The target was a DUF6985 domain-containing protein from bacteria.

Its sequence was: MIDPILGEIVFSSSVGWAGVYSYPFLGKDVTVPMELGGDEGEPVDPIQREAVRLYTEHKIDLSNQADDAIFAYYNERLPELRAQFGDSADTLMPVLADKSSLAQLVTPTAFFVREPVVSDDRVIGLLSNCTWDPSHGLAVKLVNEKIVEVGPQDIVL

The starting minibinder was: SEYEELYNELNDDEKEKLRKYFRRIRIILMVRGVVKEEDDDDDVDRFIISQYPPFLISFLKQLLSMR

Predicted complex (target, then binder):
């Protein structure tokens, strides 16, 4: 089906409603799956549609803030994780001179739009793979168009 | 445990809401090989809740209060 805000979305039993979403990541547009969840035959929740509309309205600013948040998160964890990685540290978690070099370590994989269950908050997760944690990945969590956390993908709960 | 008691109070509709909420984390756990498609849904729900007790205990209480 085609939605004026969400574009073309299709339902699958594994992920629910899904589409595609493009946003700037470290100065380059990326296109990833947009994951909406929900039930077959049910419309996407208006709160989720509004979350996508507002992200899109402020896409450049929010995406730039997300890039900065990832860089800050990376640098905060750098000393501890490099010590843990030992000989692998220069591959998995190099010291970076600038933010744009994160593109070598972080790969966006999904634009997650959380279903409202217990609150009307608009929750978006910018999901990525990252070299330093292939098992848990990376997420930037936004609540009501504000970045509230960067961490493993589990934080989007 | 408290989360097991709260989970056991959920009706089928509430469990379905919880599973929608857990949809992304279930995908992550399947990619990691921790959860399989054939695993029992209730067992998977309890596992997820056990990993995040303070937050999800509050969530379960809130879900039950929406009756």
């Amino acid at each position: 089906m085609i939605d004026p805000i969400l574009g073309e979305i299709v339902f699958s039993s594994s992920v629910g409603w899904a589409g595609v979403y493009s946003y700037p990541f470290l100065g380059k547009d990326v296109t990833v799956p947009m994951e909406l969840g929900g039930d077959e035959g049910e419309p996407v929740d208006p709160i989720q549609r509004e979350a996508v509309r507002l992200y899109t309205e402020h896409k450049i600013d929010l995406s730039n803030q997300a890039d900065d948040a990832i860089f800050a998160y990376y640098n905060e964890r750098l000393p501890e994780l490099r010590a843990q990685f030992g000989d692998s540290a220069d591959t998995l978690m190099p010291v970076l001179a600038d933010k744009s070099s994160l593109a070598q370590l972080v790969t966006p994989t999904a634009f997650f739009v959380r279903e409202p269950v217990v609150s009307d908050d608009r929750v978006i997760g910018l999901l990525s793979n990252c070299t330093w944690d292939p098992s848990h990945g990376l997420a930037v969590k936004l609540v009501n168009e504000k970045i509230v956390e960067v961490g493993p993908q589990d934080i989007v709960l | 445990s408290e989360y097991e008691e709260l989970y056991n109070e959920l009706n089928d509709d509430e469990k379905e809401k919880l599973r929608k909420y857990f949809r992304r984390i279930r995908i992550i756990l399947m990619v990691r090989g921790v959860v399989k498609e054939e695993d029992d849904d209730d067992d998977v729900d309890r596992f997820i809740i056990s990993q995040y007790p303070p937050f999800l205990i509050s969530f379960l209480k809130q879900l039950l209060s929406m009756r």

All the structures and outcomes that follow were computed predictions, plausible but never checked by measurement.

We began with binder Arg32 to Gln, Tyr52 to Met and Phe55 to Tyr, and predicted binding suffered. The first position lay in helix 2, the others in helix 3. Neither this variant nor its parent, meaning the best design so far, could be placed reliably on the target, so contacts offered no explanation.

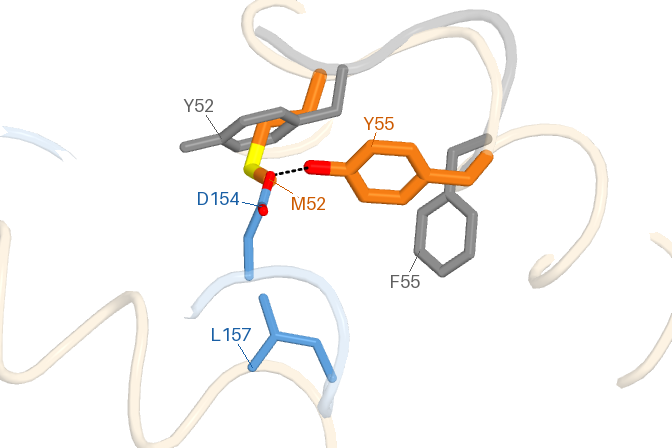
Binder Tyr52 to Met and Phe55 to Tyr near target Asp154 and Leu157, with the old binder laid onto the new pose, old side chains gray, new ones orange and target residues blue. Each close-up shows one of several predicted models, with close polar atoms joined by dashes; the description keeps to bonds found in a majority of the models.

Under Arg23 to Pro, Arg32 to Gly and Phe55 to Glu, modelled affinity went down. The pose remained uncertain. Proline and glycine both tend to destabilize helices, so helix 2 may have suffered, but no single mutation could be blamed.

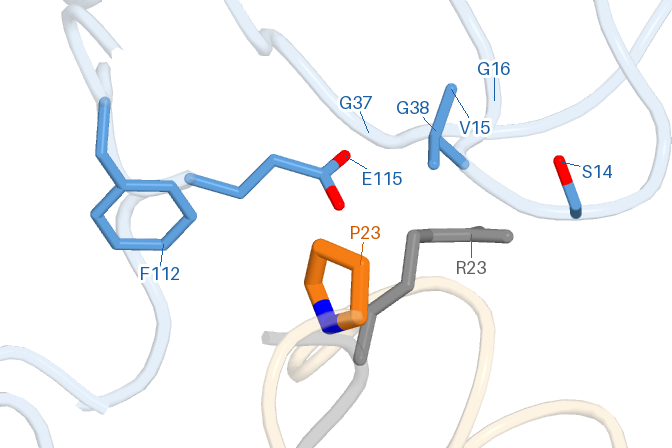
Binder Arg23 to Pro, with target Val15, Gly38, Phe112 and Glu115.

The effect of Arg23 to Leu, Ile28 to Asn and Leu63 to Val was a reduction in expected binding. Helix 2 lost a charge at one site and gained polarity at another, while helix 3 took a smaller side chain. There was still no dependable interface to interpret.

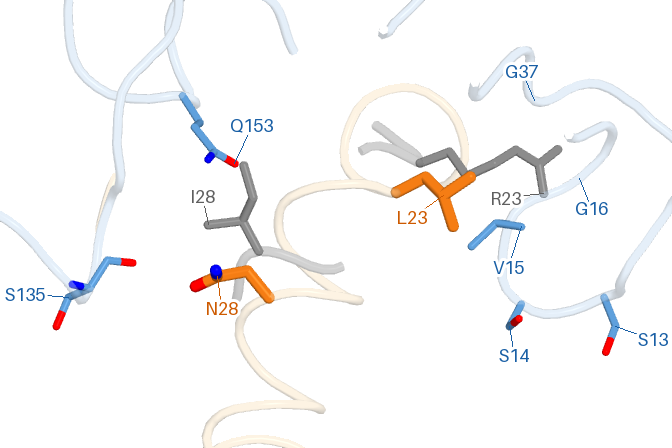
Binder Arg23 to Leu and Ile28 to Asn, with target Ser14, Val15, Ser135 and Gln153.

The Arg32 to His variant was predicted to bind worse, and was dropped. A long, positive side chain had become a shorter, mostly neutral ring, though without a settled pose no lost partner could be identified.

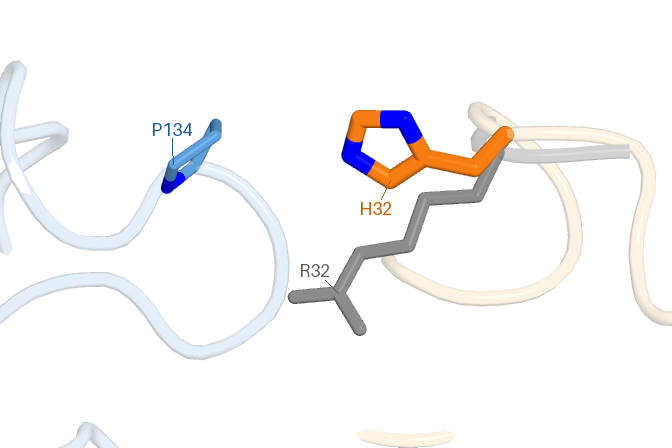
Binder Arg32 to His near target Pro134, with the old binder laid onto the new pose.

Next came Phe22 to Tyr, and computed affinity worsened. This added only a hydroxyl to a ring in helix 2, and the uncertain placement left its cost unexplained.

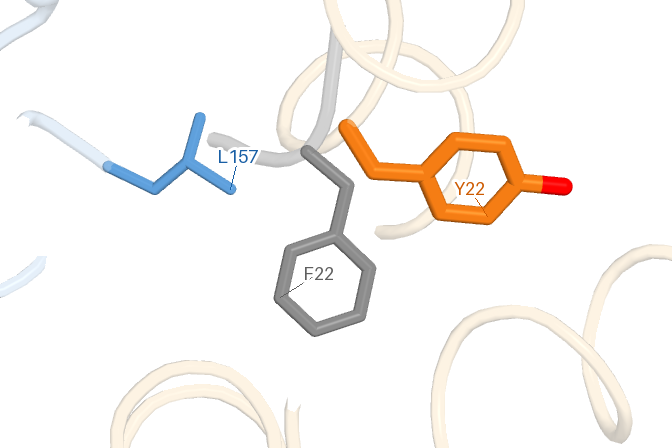
Binder Phe22 to Tyr, with target Leu157.

As for Lys20 to Gln, Arg32 to Phe and Tyr52 to Phe, predicted binding suffered. The binder gave up two positive charges and a hydroxyl, and still found no convincing seat on the target.

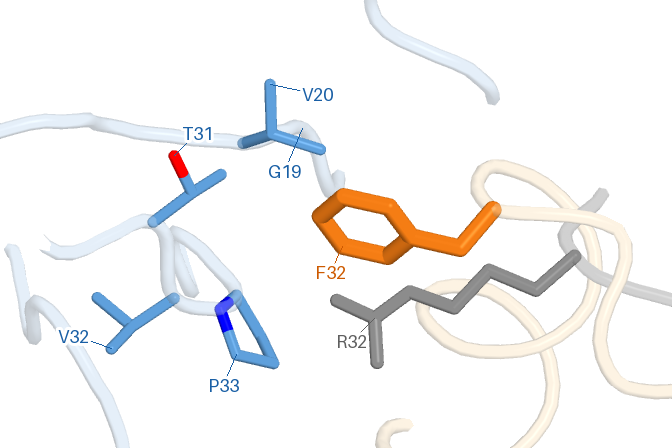
Binder Arg32 to Phe near target Val20, Val32 and Pro33, with the old binder laid onto the new pose.

Under Ile28 to Thr, modelled affinity held roughly steady. A smaller, more polar side chain in helix 2 left the pose unresolved, and the parent was retained.

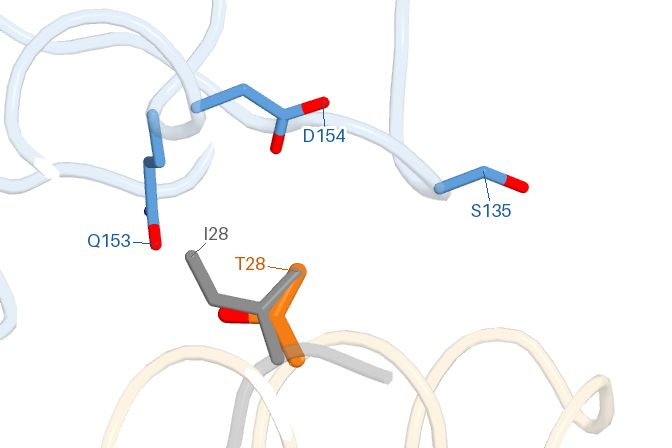
Binder Ile28 to Thr, with target Ser135, Gln153 and Asp154.

The effect of Tyr52 to Phe alone was a reduction in predicted binding. Since only the hydroxyl was removed, that group seemed useful, although neither structure was trustworthy enough to show why.

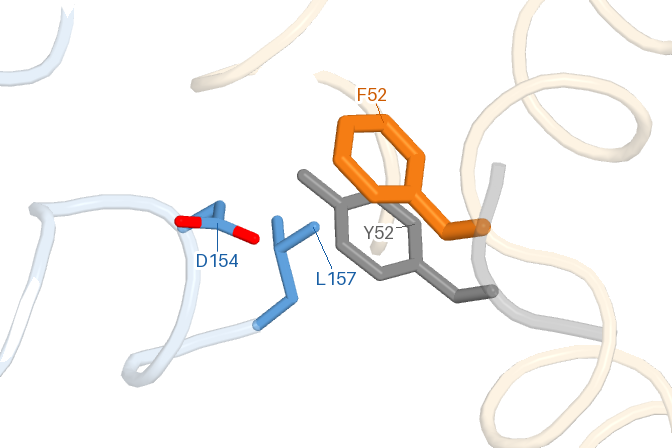
Binder Tyr52 to Phe, with target Asp154 and Leu157.

The Phe59 to Gln variant was expected to bind worse, so the starting design remained the parent. A polar amide in place of an aromatic ring took hydrophobic surface from helix 3, but the contacts again could not be read.

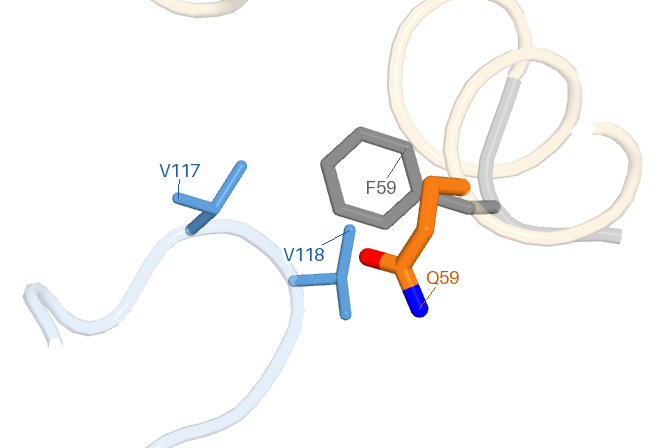
Binder Phe59 to Gln, with target Val117 and Val118.

Next came Arg24 to Gly, Phe55 to Tyr and Gln62 to Met. Computed affinity improved, and all three were carried forward. The binder now had a credible pose, in which its Gly24 grazed target Phe112 and Leu157, its Tyr55 brushed that same leucine, and its Met62 had no consistent partner. Removing a bulky, charged arginine may have let helix 2 approach this hydrophobic patch, but the step did not separate the three contributions.

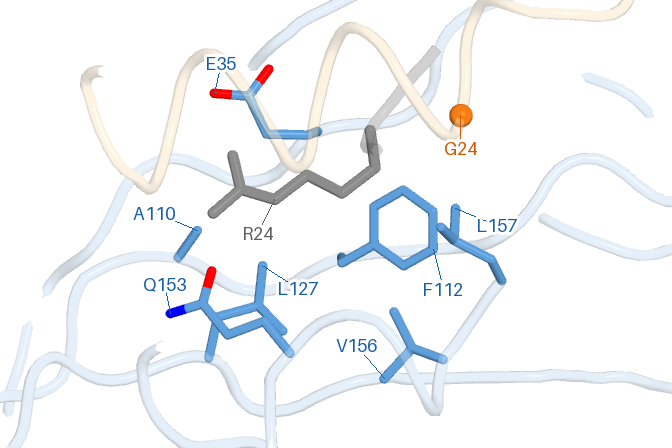
Binder Arg24 to Gly, with target Phe112, Leu127, Val156 and Leu157.

With Val44 to Ala, predicted binding improved greatly, and this became the parent. Neither side chain at this helix 3 position made lasting contact with the target. The changes appeared along helix 2, where binder Arg19 replaced Lys20 in a salt bridge to target Asp39, and binder Lys17 replaced Tyr21 against target Val117. Binder Ile28 left target Gln153, and binder Glu16 came near the similarly charged Asp39. The smaller alanine perhaps let the helices settle differently, an indirect effect that the contacts could only suggest.

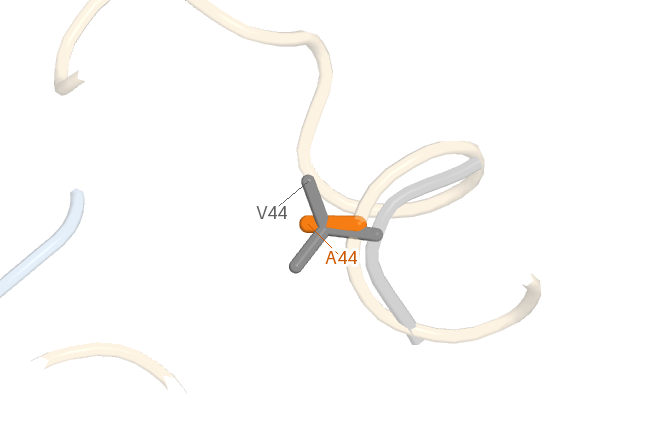
Binder Val44 to Ala, with no target residue close enough to be drawn.

Under Arg23 to Ser, modelled affinity fell sharply. From helix 2, the arginine had lain against target Val15, Gly37 and Gly38, hydrogen-bonded to the Gly38 backbone, and formed salt bridges with Asp39 and Glu115. Serine only just reached Glu115, and binder Glu37 also lost its backbone hydrogen bond to target Ser14. Binder Lys20 gained a salt bridge to Glu115 and binder Ile28 returned to target Gln153, but these did not compensate. This acidic site appeared to need arginine's reach and charge.

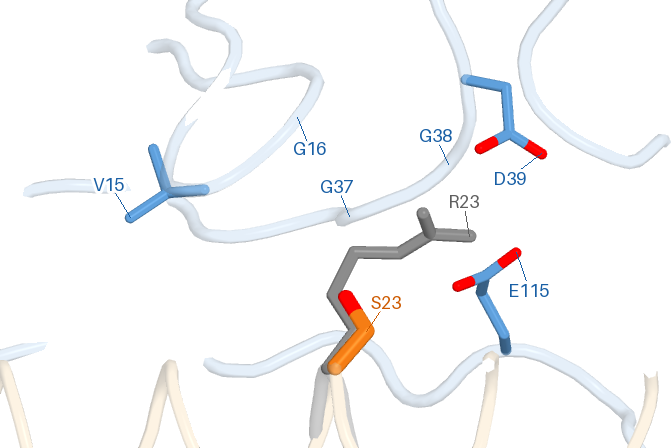
Binder Arg23 to Ser, with target Val15, Gly38, Asp39 and Glu115.

The effect of Lys20 to Arg, Tyr55 to Trp and Met62 to Arg, judged against the parent, was weaker predicted binding. Binder Arg20 stayed against target Glu115 and added a hydrogen bond to the Pro116 backbone, while binder Arg26 gained one to the backbone of target Ser14. On helix 3, however, Trp55 lost the tyrosine's contact with target Asp154, and Arg62 merely skimmed target Val118, where methionine had packed. Those losses may have outweighed the new bonds.

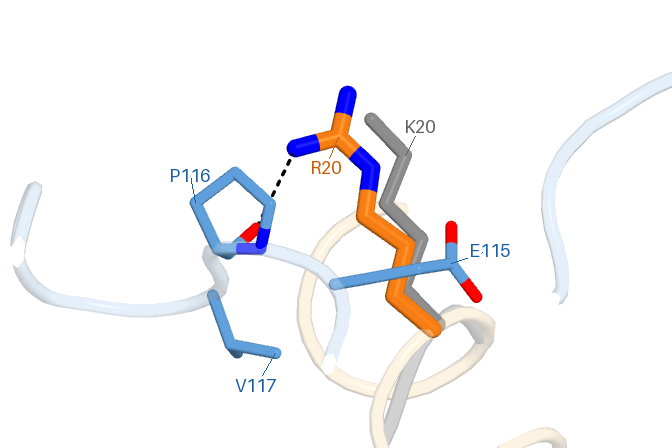
Binder Lys20 to Arg, with target Glu115, Pro116 and Val117.

The Lys20 to Gln variant was predicted to bind far worse, and was discarded. The lysine had rested against target Glu115, and with neutral glutamine the whole pose became unreliable. Positive charge beside this acidic region probably mattered, even though the parent showed no salt bridge from that lysine.

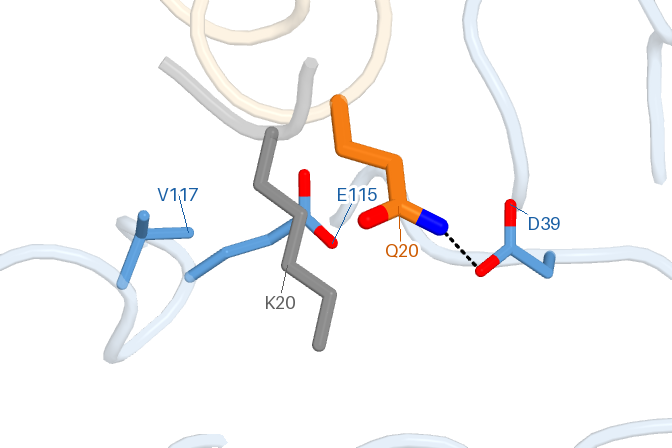
Binder Lys20 to Gln, with target Asp39, Glu115 and Val117.

Next came Lys20 to Arg, Ile27 to Leu and Leu63 to Arg, and computed affinity worsened greatly. In the parent, Ile27 had nestled among target Val15, Glu35 and Phe112, while Leu63 lightly touched target Val118. The variant could no longer be placed with confidence. Because Arg20 had allowed a pose earlier, suspicion fell on the altered branching at 27 or the new charge at 63, though neither was tested alone.

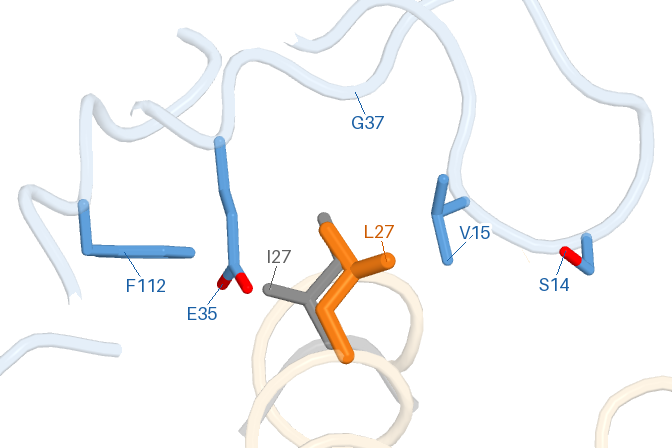
Binder Ile27 to Leu, with target Val15, Glu35 and Phe112.

With Ile28 to Leu, predicted binding improved, and the mutation was carried forward. Both side chains reached from helix 2 to target Phe112, Val156 and Leu157, so a change of partners could not explain the gain. Leucine may have fitted this hydrophobic patch better, and it generally suits a helix better than isoleucine does.

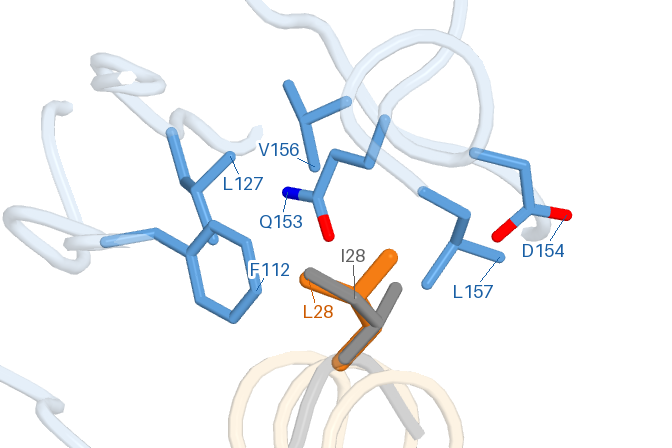
Binder Ile28 to Leu, with target Phe112, Val156 and Leu157.

Under Leu28 to Ile, Asp42 to Glu and Tyr55 to Phe, modelled affinity went down. Binder position 28 kept its partners, and position 42 in helix 3 had no regular target contact either way. Without the hydroxyl, binder Phe55 made only glancing contact with target Asp154. Undoing the previous gain probably contributed, and the looser contact may have added to the cost.

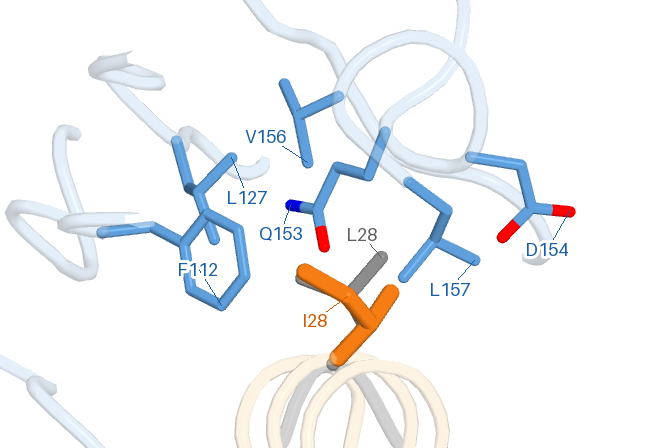
Binder Leu28 to Ile, with target Phe112, Val156 and Leu157.

The best design therefore carried Arg24 to Gly, Ile28 to Leu, Val44 to Ala, Phe55 to Tyr and Gln62 to Met. It had a confidently modelled interface and was predicted to bind far better than the start.

Its sequence was: SEYEELYNELNDDEKEKLRKYFRGIRILLMVRGVVKEEDDDDDADRFIISQYPPYLISFLKMLLSMR

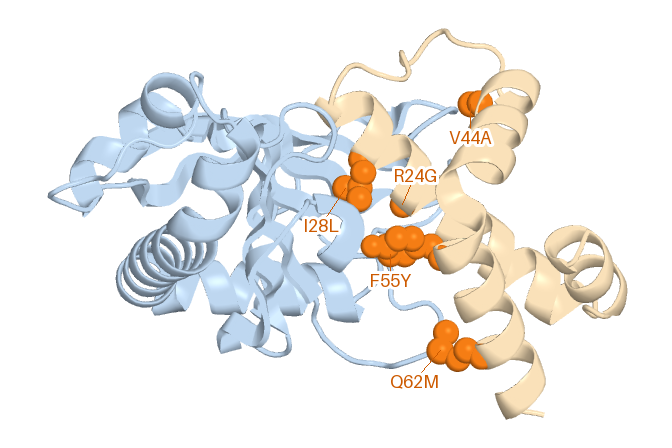
The whole final complex, with the target pale blue, the binder pale orange and the side chains that differ from the start as orange spheres.

So what did this target want? The predictions favored a helix offering positive charge to target Asp39 and Glu115, through binder Arg19, Lys20 and Arg23. Further along, they favored hydrophobic side chains: binder Ile27 against target Val15 and Phe112, Leu28 against Phe112, Val156 and Leu157, and Val31 against Ala110 and Leu127. Small residues were favored at binder position 44 and, less certainly, at 24.

Around target Asp154, the final model placed a salt bridge from binder Arg32, a hydrogen bond from Tyr52 and packing from Tyr55. Target Val117 and Val118 were covered by binder Phe59, with Met62 and Met66 also on Val118. In hindsight, those contacts offered a possible reason for the early losses at 32, 52 and 59.

The predictions argued most strongly against removing the binder's positive charge at 20 or 23. They also disfavored replacing Arg32, taking the hydroxyl from Tyr52 or making Phe59 polar. On the weaker evidence of combined mutations, they discouraged leucine at 27, tryptophan at 55 and arginine beside target Val118.